A two-helix minibinder on the helical face of a 2'-5' RNA ligase

The target is a 2'-5' RNA ligase from Actinomycetes, and the binder covers a surface built from two helices and the loops beside them. The surface is mixed: a greasy patch lies among basic side chains, and exposed backbone offers hydrogen-bonding groups. The binder is a minibinder of 65 residues that lays two helices across it. Everything reported here, structures and outcomes alike, was computed, and no binding was measured.

Target sequence: MEPTQTALIVPIPEAEEAVGRFRASLDRAAGWGVPAHVTVLYPFLPPQQIDEQVLAVLHQTIAGIPRFDVTLTHVGWFGDTVVWLAPQPDRPFRELTTAVWRQFPEAPPYAGAHSDVVPHLTIGHDAAKPMLRHAAKTVAAHLPIRTAVDRVRLIAGTPDISPWGKLCEIPLGATPQAPAGTGFEAATA

Starting binder sequence: MTRREIYRLYYRLRNAFMDEFAERYEEEHGEDDEDSEDPAAELAIALWDEFGFPLYQALLAEAER

The predicted pose of the binder on its target:
Amino acid sequence: MEPTQTALIVPIPEAEEAVGRFRASLDRAAGWGVPAHVTVLYPFLPPQQIDEQVLAVLHQTIAGIPRFDVTLTHVGWFGDTVVWLAPQPDRPFRELTTAVWRQFPEAPPYAGAHSDVVPHLTIGHDAAKPMLRHAAKTVAAHLPIRTAVDRVRLIAGTPDISPWGKLCEIPLGATPQAPAGTGFEAATA
Amino acid sequence: MTRREIYRLYYRLRNAFMDEFAERYEEEHGEDDEDSEDPAAELAIALWDEFGFPLYQALLAEAER
């Protein structure tokens, strides 16, 4: 089956222990085989337009954003139908989305359907409210969840068809940091 | 059945399954009570995680043949 869409996501494997079973029950993207993640841009370009030049531009663009630490700190809601975890700081995710969209203006976030893109890790959506509230309460007991973001994953697939596949991973830029005295060549076991 | 048909049918069944437990919770507890335990919601999610999602994965694997 040929994929029809692509997405840029940041997988958050540290969240899987807290959210995985809830996502399996309550999140359509889990049924597509997409792991727990924060979306950078979806839909991105159609798969047939992903050539070497597009990949080179993506690599250059994303390398311009320094890698960063993030903590999932609290539960948020869009209305009463979507429950998610809030990353703090969320600005680097917004900068990633903006940087990619500036290079590919034909791929607005969510196809232009939303005026404010809030970075989030979905637990569940469009499910019965008691299920969403139970998931929120249970997952909140696992907060905070710390992670380091050092890459963006480009995935391809078709809605409602499992699995979405990884096309590549694209590293973020280096973090500016003071020398920590942890030189690898100087350290011996 | 195609993989798309399997996903769509299964997703509708999952939602119907979860809705049944949600209806029973609201009938027993009324309006939203964030502090109450919800054994019906936990049971529904646990059953789906244990039996529902693995059945779906098996159907997808069979359709690949």

In the starting model, the first binder helix ran along one target helix and a nearby loop. Binder Arg3 and Arg4 packed against target Ile161, binder Tyr7 lay against target Gly31, Trp32 and Asp160, and the side chain of binder Arg14 hydrogen-bonded to the backbone of target Ser25. The second binder helix crossed the greasy patch, where binder Ile45 met target Phe22, Ser25 and Met131. Beside it, binder Glu42 formed a salt bridge with target Arg21 and a hydrogen bond with target His134. This design was the first template, the version against which a mutation is compared.

The first step combined F21L in the first binder helix with I45V in the second. The pair was less likely to bind, by the model. Phe21 had only grazed target Met131, whereas Ile45 was packed into the patch of target Phe22, Ser25 and Met131. The variant's placement was too uncertain for its new contacts to be read. Both replacements are smaller and may have filled the greasy surface less well, but the pair does not show which one mattered. The template stayed unchanged.

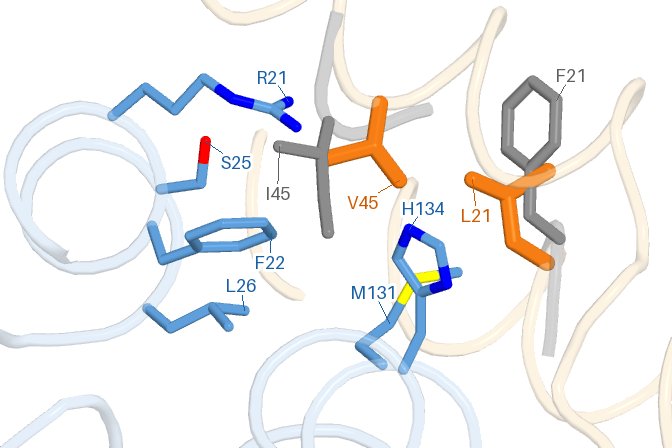
Close-up of F21L and I45V, the variant laid onto the earlier design's pose, with target Arg21, Phe22, Ser25, Leu26, Met131 and His134; old side chains are gray, new ones orange and target residues blue. Throughout, dashed lines are the polar contacts of just the one model drawn; the text goes by what most predictions agree on, which may be fewer bonds.

The second step paired R4N, near the start of the first helix, with I45Y. Its predicted effect was negative. In the template, Arg4 packed on target Ile161 and Ile45 on the greasy patch. The model gave no dependable arrangement for the variant, so neither new side chain can be assigned a contact. Tyrosine is bulkier than isoleucine and carries a polar hydroxyl, which may suit the patch poorly, though the loss of Arg4 could equally have contributed. Neither mutation was kept.

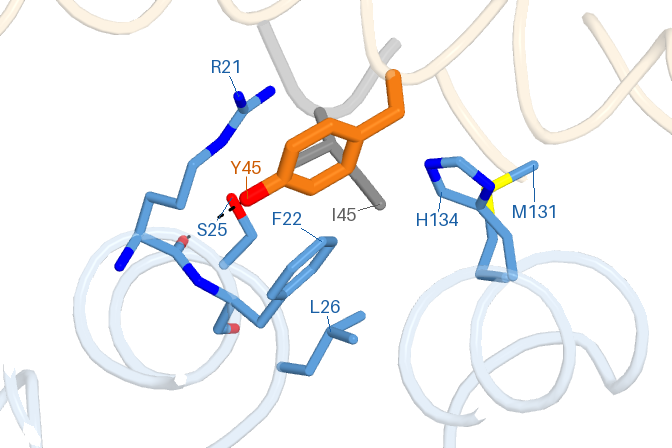
Close-up of I45Y, with target Arg21, Phe22, Ser25, Leu26, Met131 and His134.

The third step made I45R alone. The mutation was predicted to be damaging. Here the change at position 45 was isolated: a greasy side chain resting on target Phe22, Ser25 and Met131 gave way to a long, positively charged one. Again the variant's position could not be trusted in detail. A likely reason for the setback is that burying a charge against a largely nonpolar patch is costly. Ile45 remained in the template.

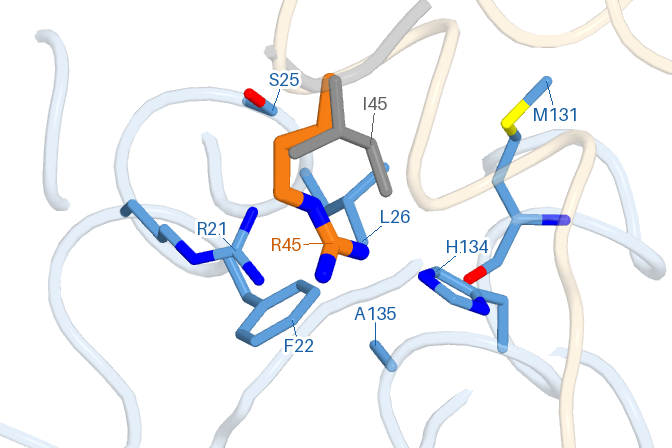
Close-up of I45R, the variant laid onto the earlier design's pose, with target Arg21, Phe22, Ser25, Leu26, Met131, His134 and Ala135.

The fourth step joined R14Y in the first helix to E42Y in the second. The double variant was less likely to bind, by the model. Arg14 had packed on target Ser25 and hydrogen-bonded to its backbone, while Glu42 had paired with target Arg21 and also engaged target His134. Two polar, charged side chains were thus exchanged for aromatic ones, and the predicted pose became unreliable. Lost charge interactions may explain part of the result, but the two positions cannot be separated here. The template was retained.

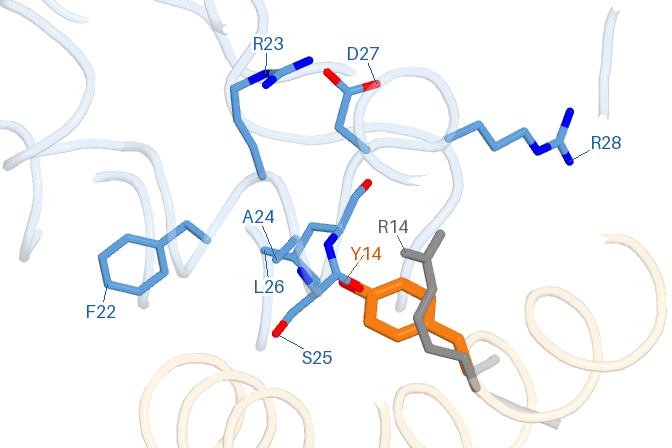
Close-up of R14Y, the variant laid onto the earlier design's pose, with target Phe22, Arg23, Ala24, Ser25, Leu26, Asp27 and Arg28.

The fifth step was D49S, in the second helix. Its predicted effect was positive, and Ser49 was carried forward. Asp49 had made only marginal contact with target Arg21, Ala24 and Ser25; Ser49 packed on Arg21. Nearby, the backbone of binder Ile45 gained a hydrogen bond to target Ser25. There were losses too: Tyr7 no longer hydrogen-bonded to the backbone of target Arg28, and Arg14 no longer packed on Ser25. Serine is smaller than aspartate and uncharged, so it may be easier to accommodate close to the target.

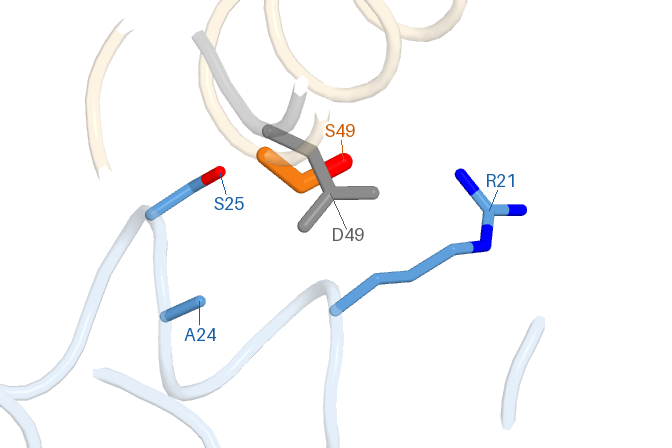
Close-up of D49S, with target Arg21, Ala24 and Ser25.

The sixth step placed R4F on the Ser49 template. It was predicted to be damaging. Arg4 had packed on target Ile161, and Phe4 did the same, so the direct contact survived the exchange. Farther away, binder Leu60 lost its packing on target Ser162. These contacts do not really explain the result; they show only that keeping a greasy neighbor was not enough. Arg4 stayed.

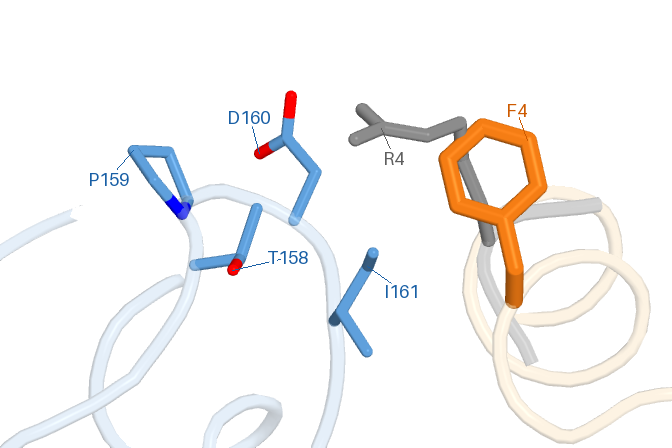
Close-up of R4F, with target Thr158, Pro159, Asp160 and Ile161.

The seventh step combined Y11S in the first helix with Y56W in the second. The pair was less likely to bind, by the model. Tyr11 had packed on and hydrogen-bonded with target Arg28, while Ser11 had no lasting contact with the target. Trp56 kept the side-chain hydrogen bond to the backbone of target Gly31 but packed on Ser162 instead of Gly31. Serine is probably too short to replace the reach of tyrosine at position 11, although the effect of Y56W was not isolated. Both tyrosines were retained.

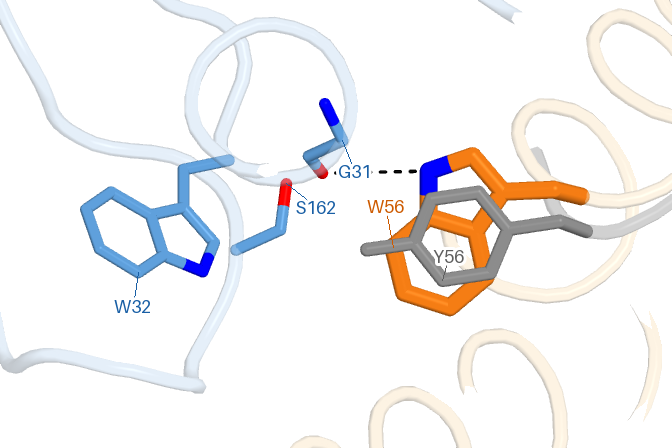
Close-up of Y56W, with target Gly31, Trp32 and Ser162.

The eighth step was E42S. It was predicted to be tolerated, with essentially no change in the expected binding. Glu42 had formed a salt bridge with target Arg21 and a hydrogen bond with target His134; Ser42 kept only packing on His134. Packing by binder Tyr7, Ala22 and Leu60 was also lost elsewhere. The contacts alone would suggest a penalty, and they do not explain why none was predicted. With no gain, the template kept Glu42.

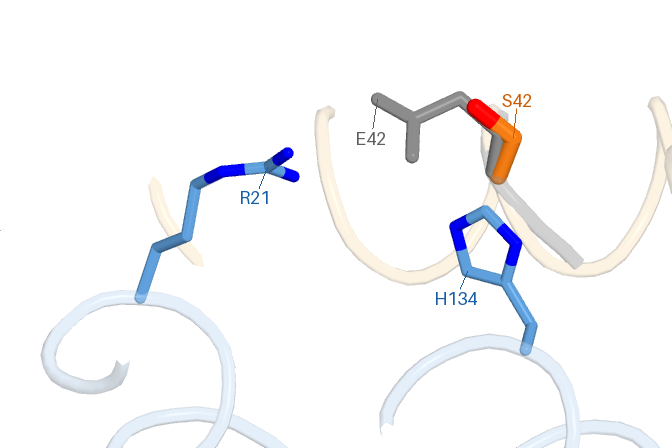
Close-up of E42S, with target Arg21 and His134.

The ninth step paired E34Q, near the start of the second helix, with A44L, farther along it. The predicted effect was strongly positive, and both mutations entered the template. Glu34 had only brushed target Lys129's neighbor across the surface, Lys137, whereas Gln34 packed on Lys129. Leu44 stayed on target Met131, where Ala44 had been. Binder Phe21 also gained packing on target Ala128, Pro130 and Met131, while contacts from Tyr7, Ala22 and the backbone of Asp35 were lost. Leucine's larger nonpolar side chain may cover Met131 better than alanine, but the gain belongs to the pair.

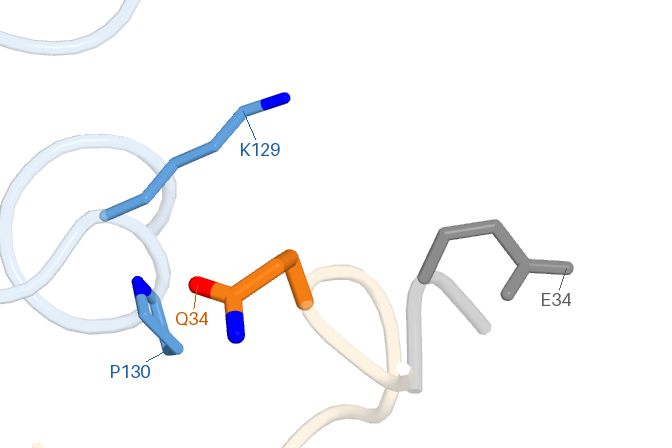
Close-up of E34Q, the old binder laid onto the new pose, with target Lys129 and Pro130.

The tenth step was E37F, on the template now carrying Ser49, Gln34 and Leu44. The variant was more likely to bind, by the model, and Phe37 was carried forward. Glu37 had formed a salt bridge with target Lys137; Phe37 gave that up and packed on target Pro130 and Met131. The binder shifted its position as well. Phe21 lost its contacts with Ala128, Pro130 and Met131, while Tyr7 regained packing on Gly31, Arg14 regained Ser25, and Asp19 reached Ala127. A plausible reason is that a large aromatic side chain suits the nonpolar surface of Pro130 and Met131.

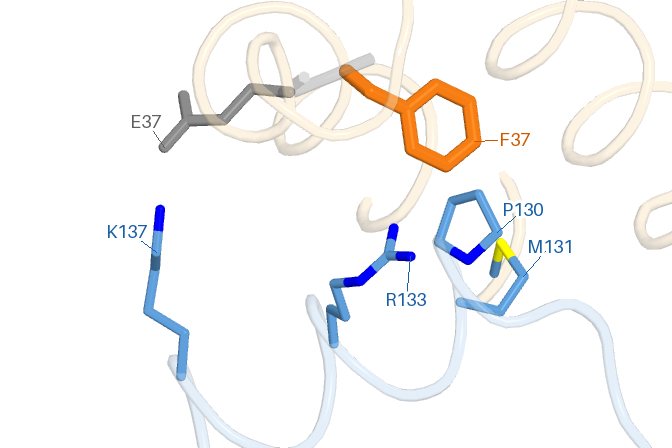
Close-up of E37F, with target Pro130, Met131, Arg133 and Lys137.

The eleventh step was F53Y, toward the far end of the second helix. The mutation was predicted to be neutral. Phe53 had packed on target Ala24 and Ala30; Tyr53 kept Ala24 but not Ala30. Elsewhere, Gln34 gained packing on Pro130, while Asp38 lost His134 and Ser49 lost Arg21. Tyrosine retains the aromatic ring of phenylalanine, which may be why the added hydroxyl made little difference. Phe53 remained in the template.

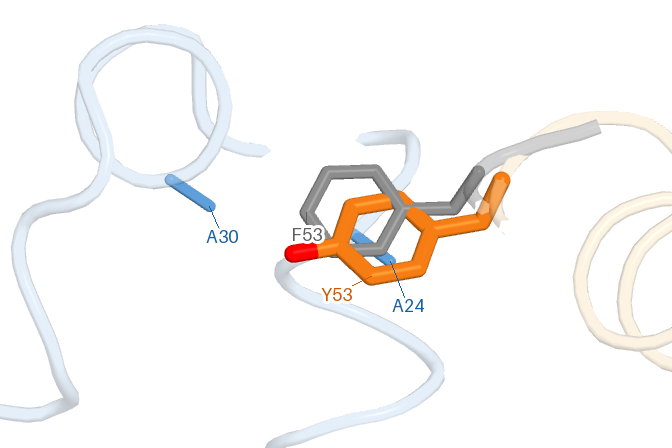
Close-up of F53Y, with target Ala24 and Ala30.

The twelfth step was R14S. It was predicted to be severely damaging. In the template, Arg14 packed on target Ser25, and its side chain hydrogen-bonded to the backbones of Ser25 and Asp126. It also lay close to target Arg28, a neighbor of like charge. Ser14 kept only the hydrogen bond to Ser25, and Tyr11 and Met18 lost contacts nearby. The short serine probably cannot span the same region, and relief from the like charge evidently did not compensate. Arg14 was retained.

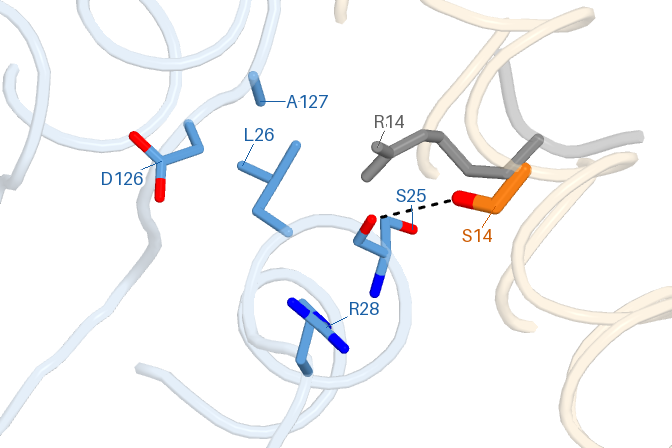
Close-up of R14S, with target Ser25, Leu26, Arg28, Asp126 and Ala127.

The thirteenth step returned to R4F, now on the template containing Phe37. Its predicted effect was negative. Phe4 packed on target Asp160 as well as Ile161, whereas Arg4 had packed on Ile161 alone. Yet Tyr11 lost its packing on Gly31 and its hydrogen bond to that residue's backbone, and Arg14 lost packing on Ser25. The local contact therefore does not account for the outcome, though the distant losses are consistent with it. Arg4 stayed in place.

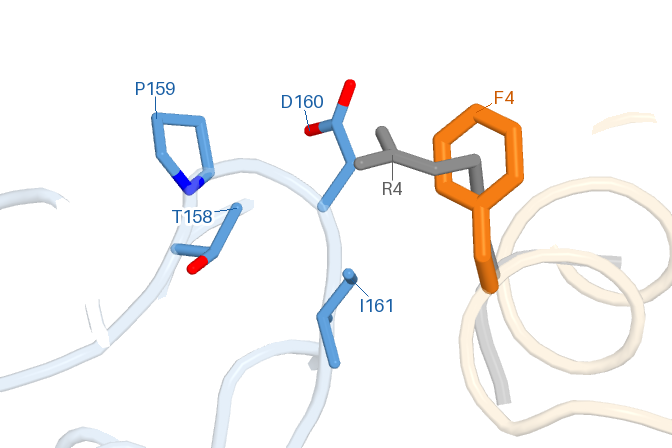
Close-up of R4F on the later template, with target Thr158, Pro159, Asp160 and Ile161.

The fourteenth step combined R4F with M18F, both in the first helix. The pair was far less likely to bind, by the model. Phe4 again packed on target Ile161. Phe18 kept the contact that Met18 had made with Ser25 and added Met131, and Phe53 gained Gly31. Against these gains, Asp19 lost Ala127 and Ala22 lost Met131. The bulkier ring at position 18 may have disturbed its neighbors, but the share due to M18F was not isolated. The template was unchanged.

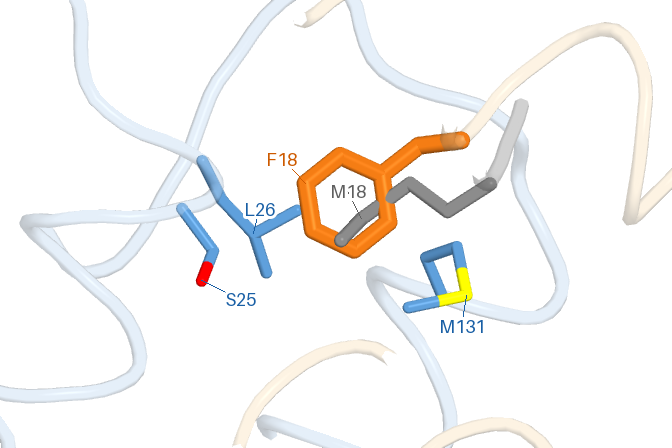
Close-up of M18F, with target Ser25, Leu26 and Met131.

The fifteenth step joined R8Q to Y11R, also in the first helix. The double variant was predicted to be damaging. Position 8 had no lasting target contact before or after. Tyr11 had packed on target Arg28 and Gly31 and hydrogen-bonded to the Gly31 backbone; Arg11 lost these contacts and sat near Arg28. Tyr7 also lost its hydrogen bond to Asp160. Repulsion between two positive charges is a likely contributor, although R8Q was not tested separately. Arg8 and Tyr11 were kept.

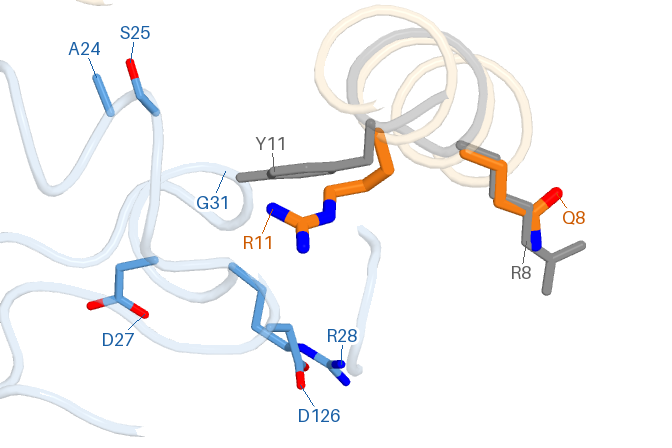
Close-up of R8Q and Y11R, with target Ala24, Ser25, Asp27, Arg28, Gly31 and Asp126.

The sixteenth step was Q34M. The variant was less likely to bind, by the model. Gln34 had hydrogen-bonded to the backbone of target Pro130 and to the side chain of Arg133, while also packing on Arg133. Met34 packed on both residues but made neither hydrogen bond. Tyr11 and Arg14 lost contacts elsewhere. Methionine's nonpolar side chain cannot replace glutamine's polar interactions, which may explain the decline. Gln34 was retained.

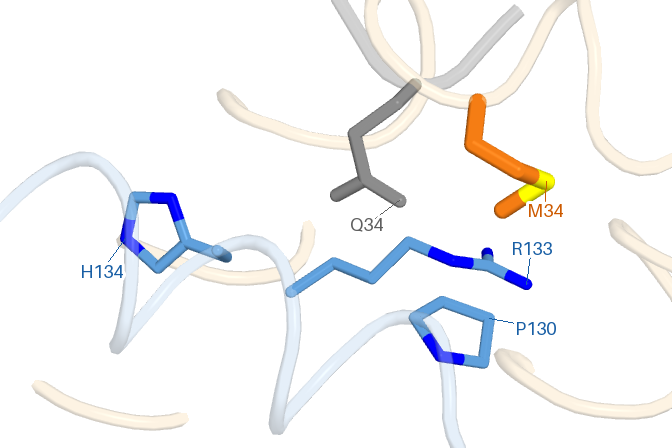
Close-up of Q34M, with target Pro130, Arg133 and His134.

The best design overall was therefore the template established by E37F, which combined D49S, E34Q, A44L and E37F. It was predicted to be far more likely to bind than the starting design.

Final binder sequence: MTRREIYRLYYRLRNAFMDEFAERYEEEHGEDDQDSFDPAAELLIALWSEFGFPLYQALLAEAER

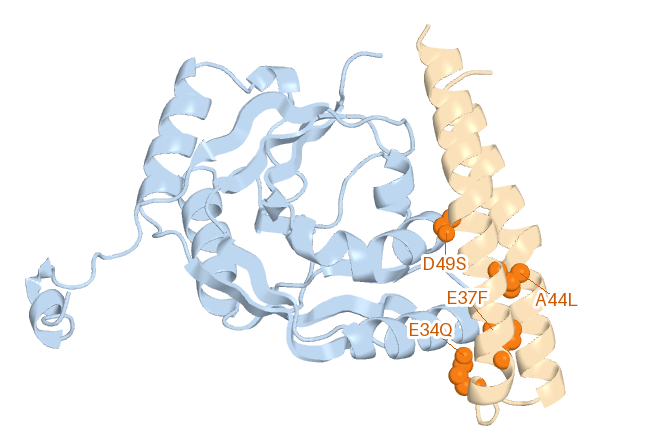
The whole final complex, with the target in pale blue, the binder in pale orange and the side chains that differ from the start shown as orange spheres.

What this target wants, as far as the predictions favor anything, is a greasy center with well-placed polar contacts around it. Binder position 45 faces target Phe22, Leu26 and Met131 and favored isoleucine. Arginine there was unfavorable by itself; valine and tyrosine also fared poorly, but only alongside other mutations. Position 37 favored phenylalanine over glutamate, against Pro130 and Met131, even at the cost of a salt bridge. Leucine at position 44 also suits Met131, although its benefit was seen only together with Gln34.

Around that center, position 34 favored a polar side chain that can reach the Pro130 backbone and Arg133; glutamine did better than methionine. Position 14 favored arginine, whose length and polarity serve the backbones of Ser25 and Asp126 despite nearby Arg28. Tyrosine at position 11 appears useful beside Arg28 and Gly31, with the caution that both replacements came in pairs. Arg4 was preferred to phenylalanine on two templates, for reasons the contacts leave unclear. Small, uncharged serine was favored at position 49, while position 42 accepted serine and position 53 accepted tyrosine with little predicted change.

The predictions advise against placing a charge in the patch around Met131, shortening Arg14, or giving up the polar contacts of Gln34. They also suggest caution with added positive charge near Arg28 and with extra bulk at position 18. An additional contact is not a sufficient guide: Phe4 and Phe18 both touched the target, yet the variants carrying them were predicted to bind less well.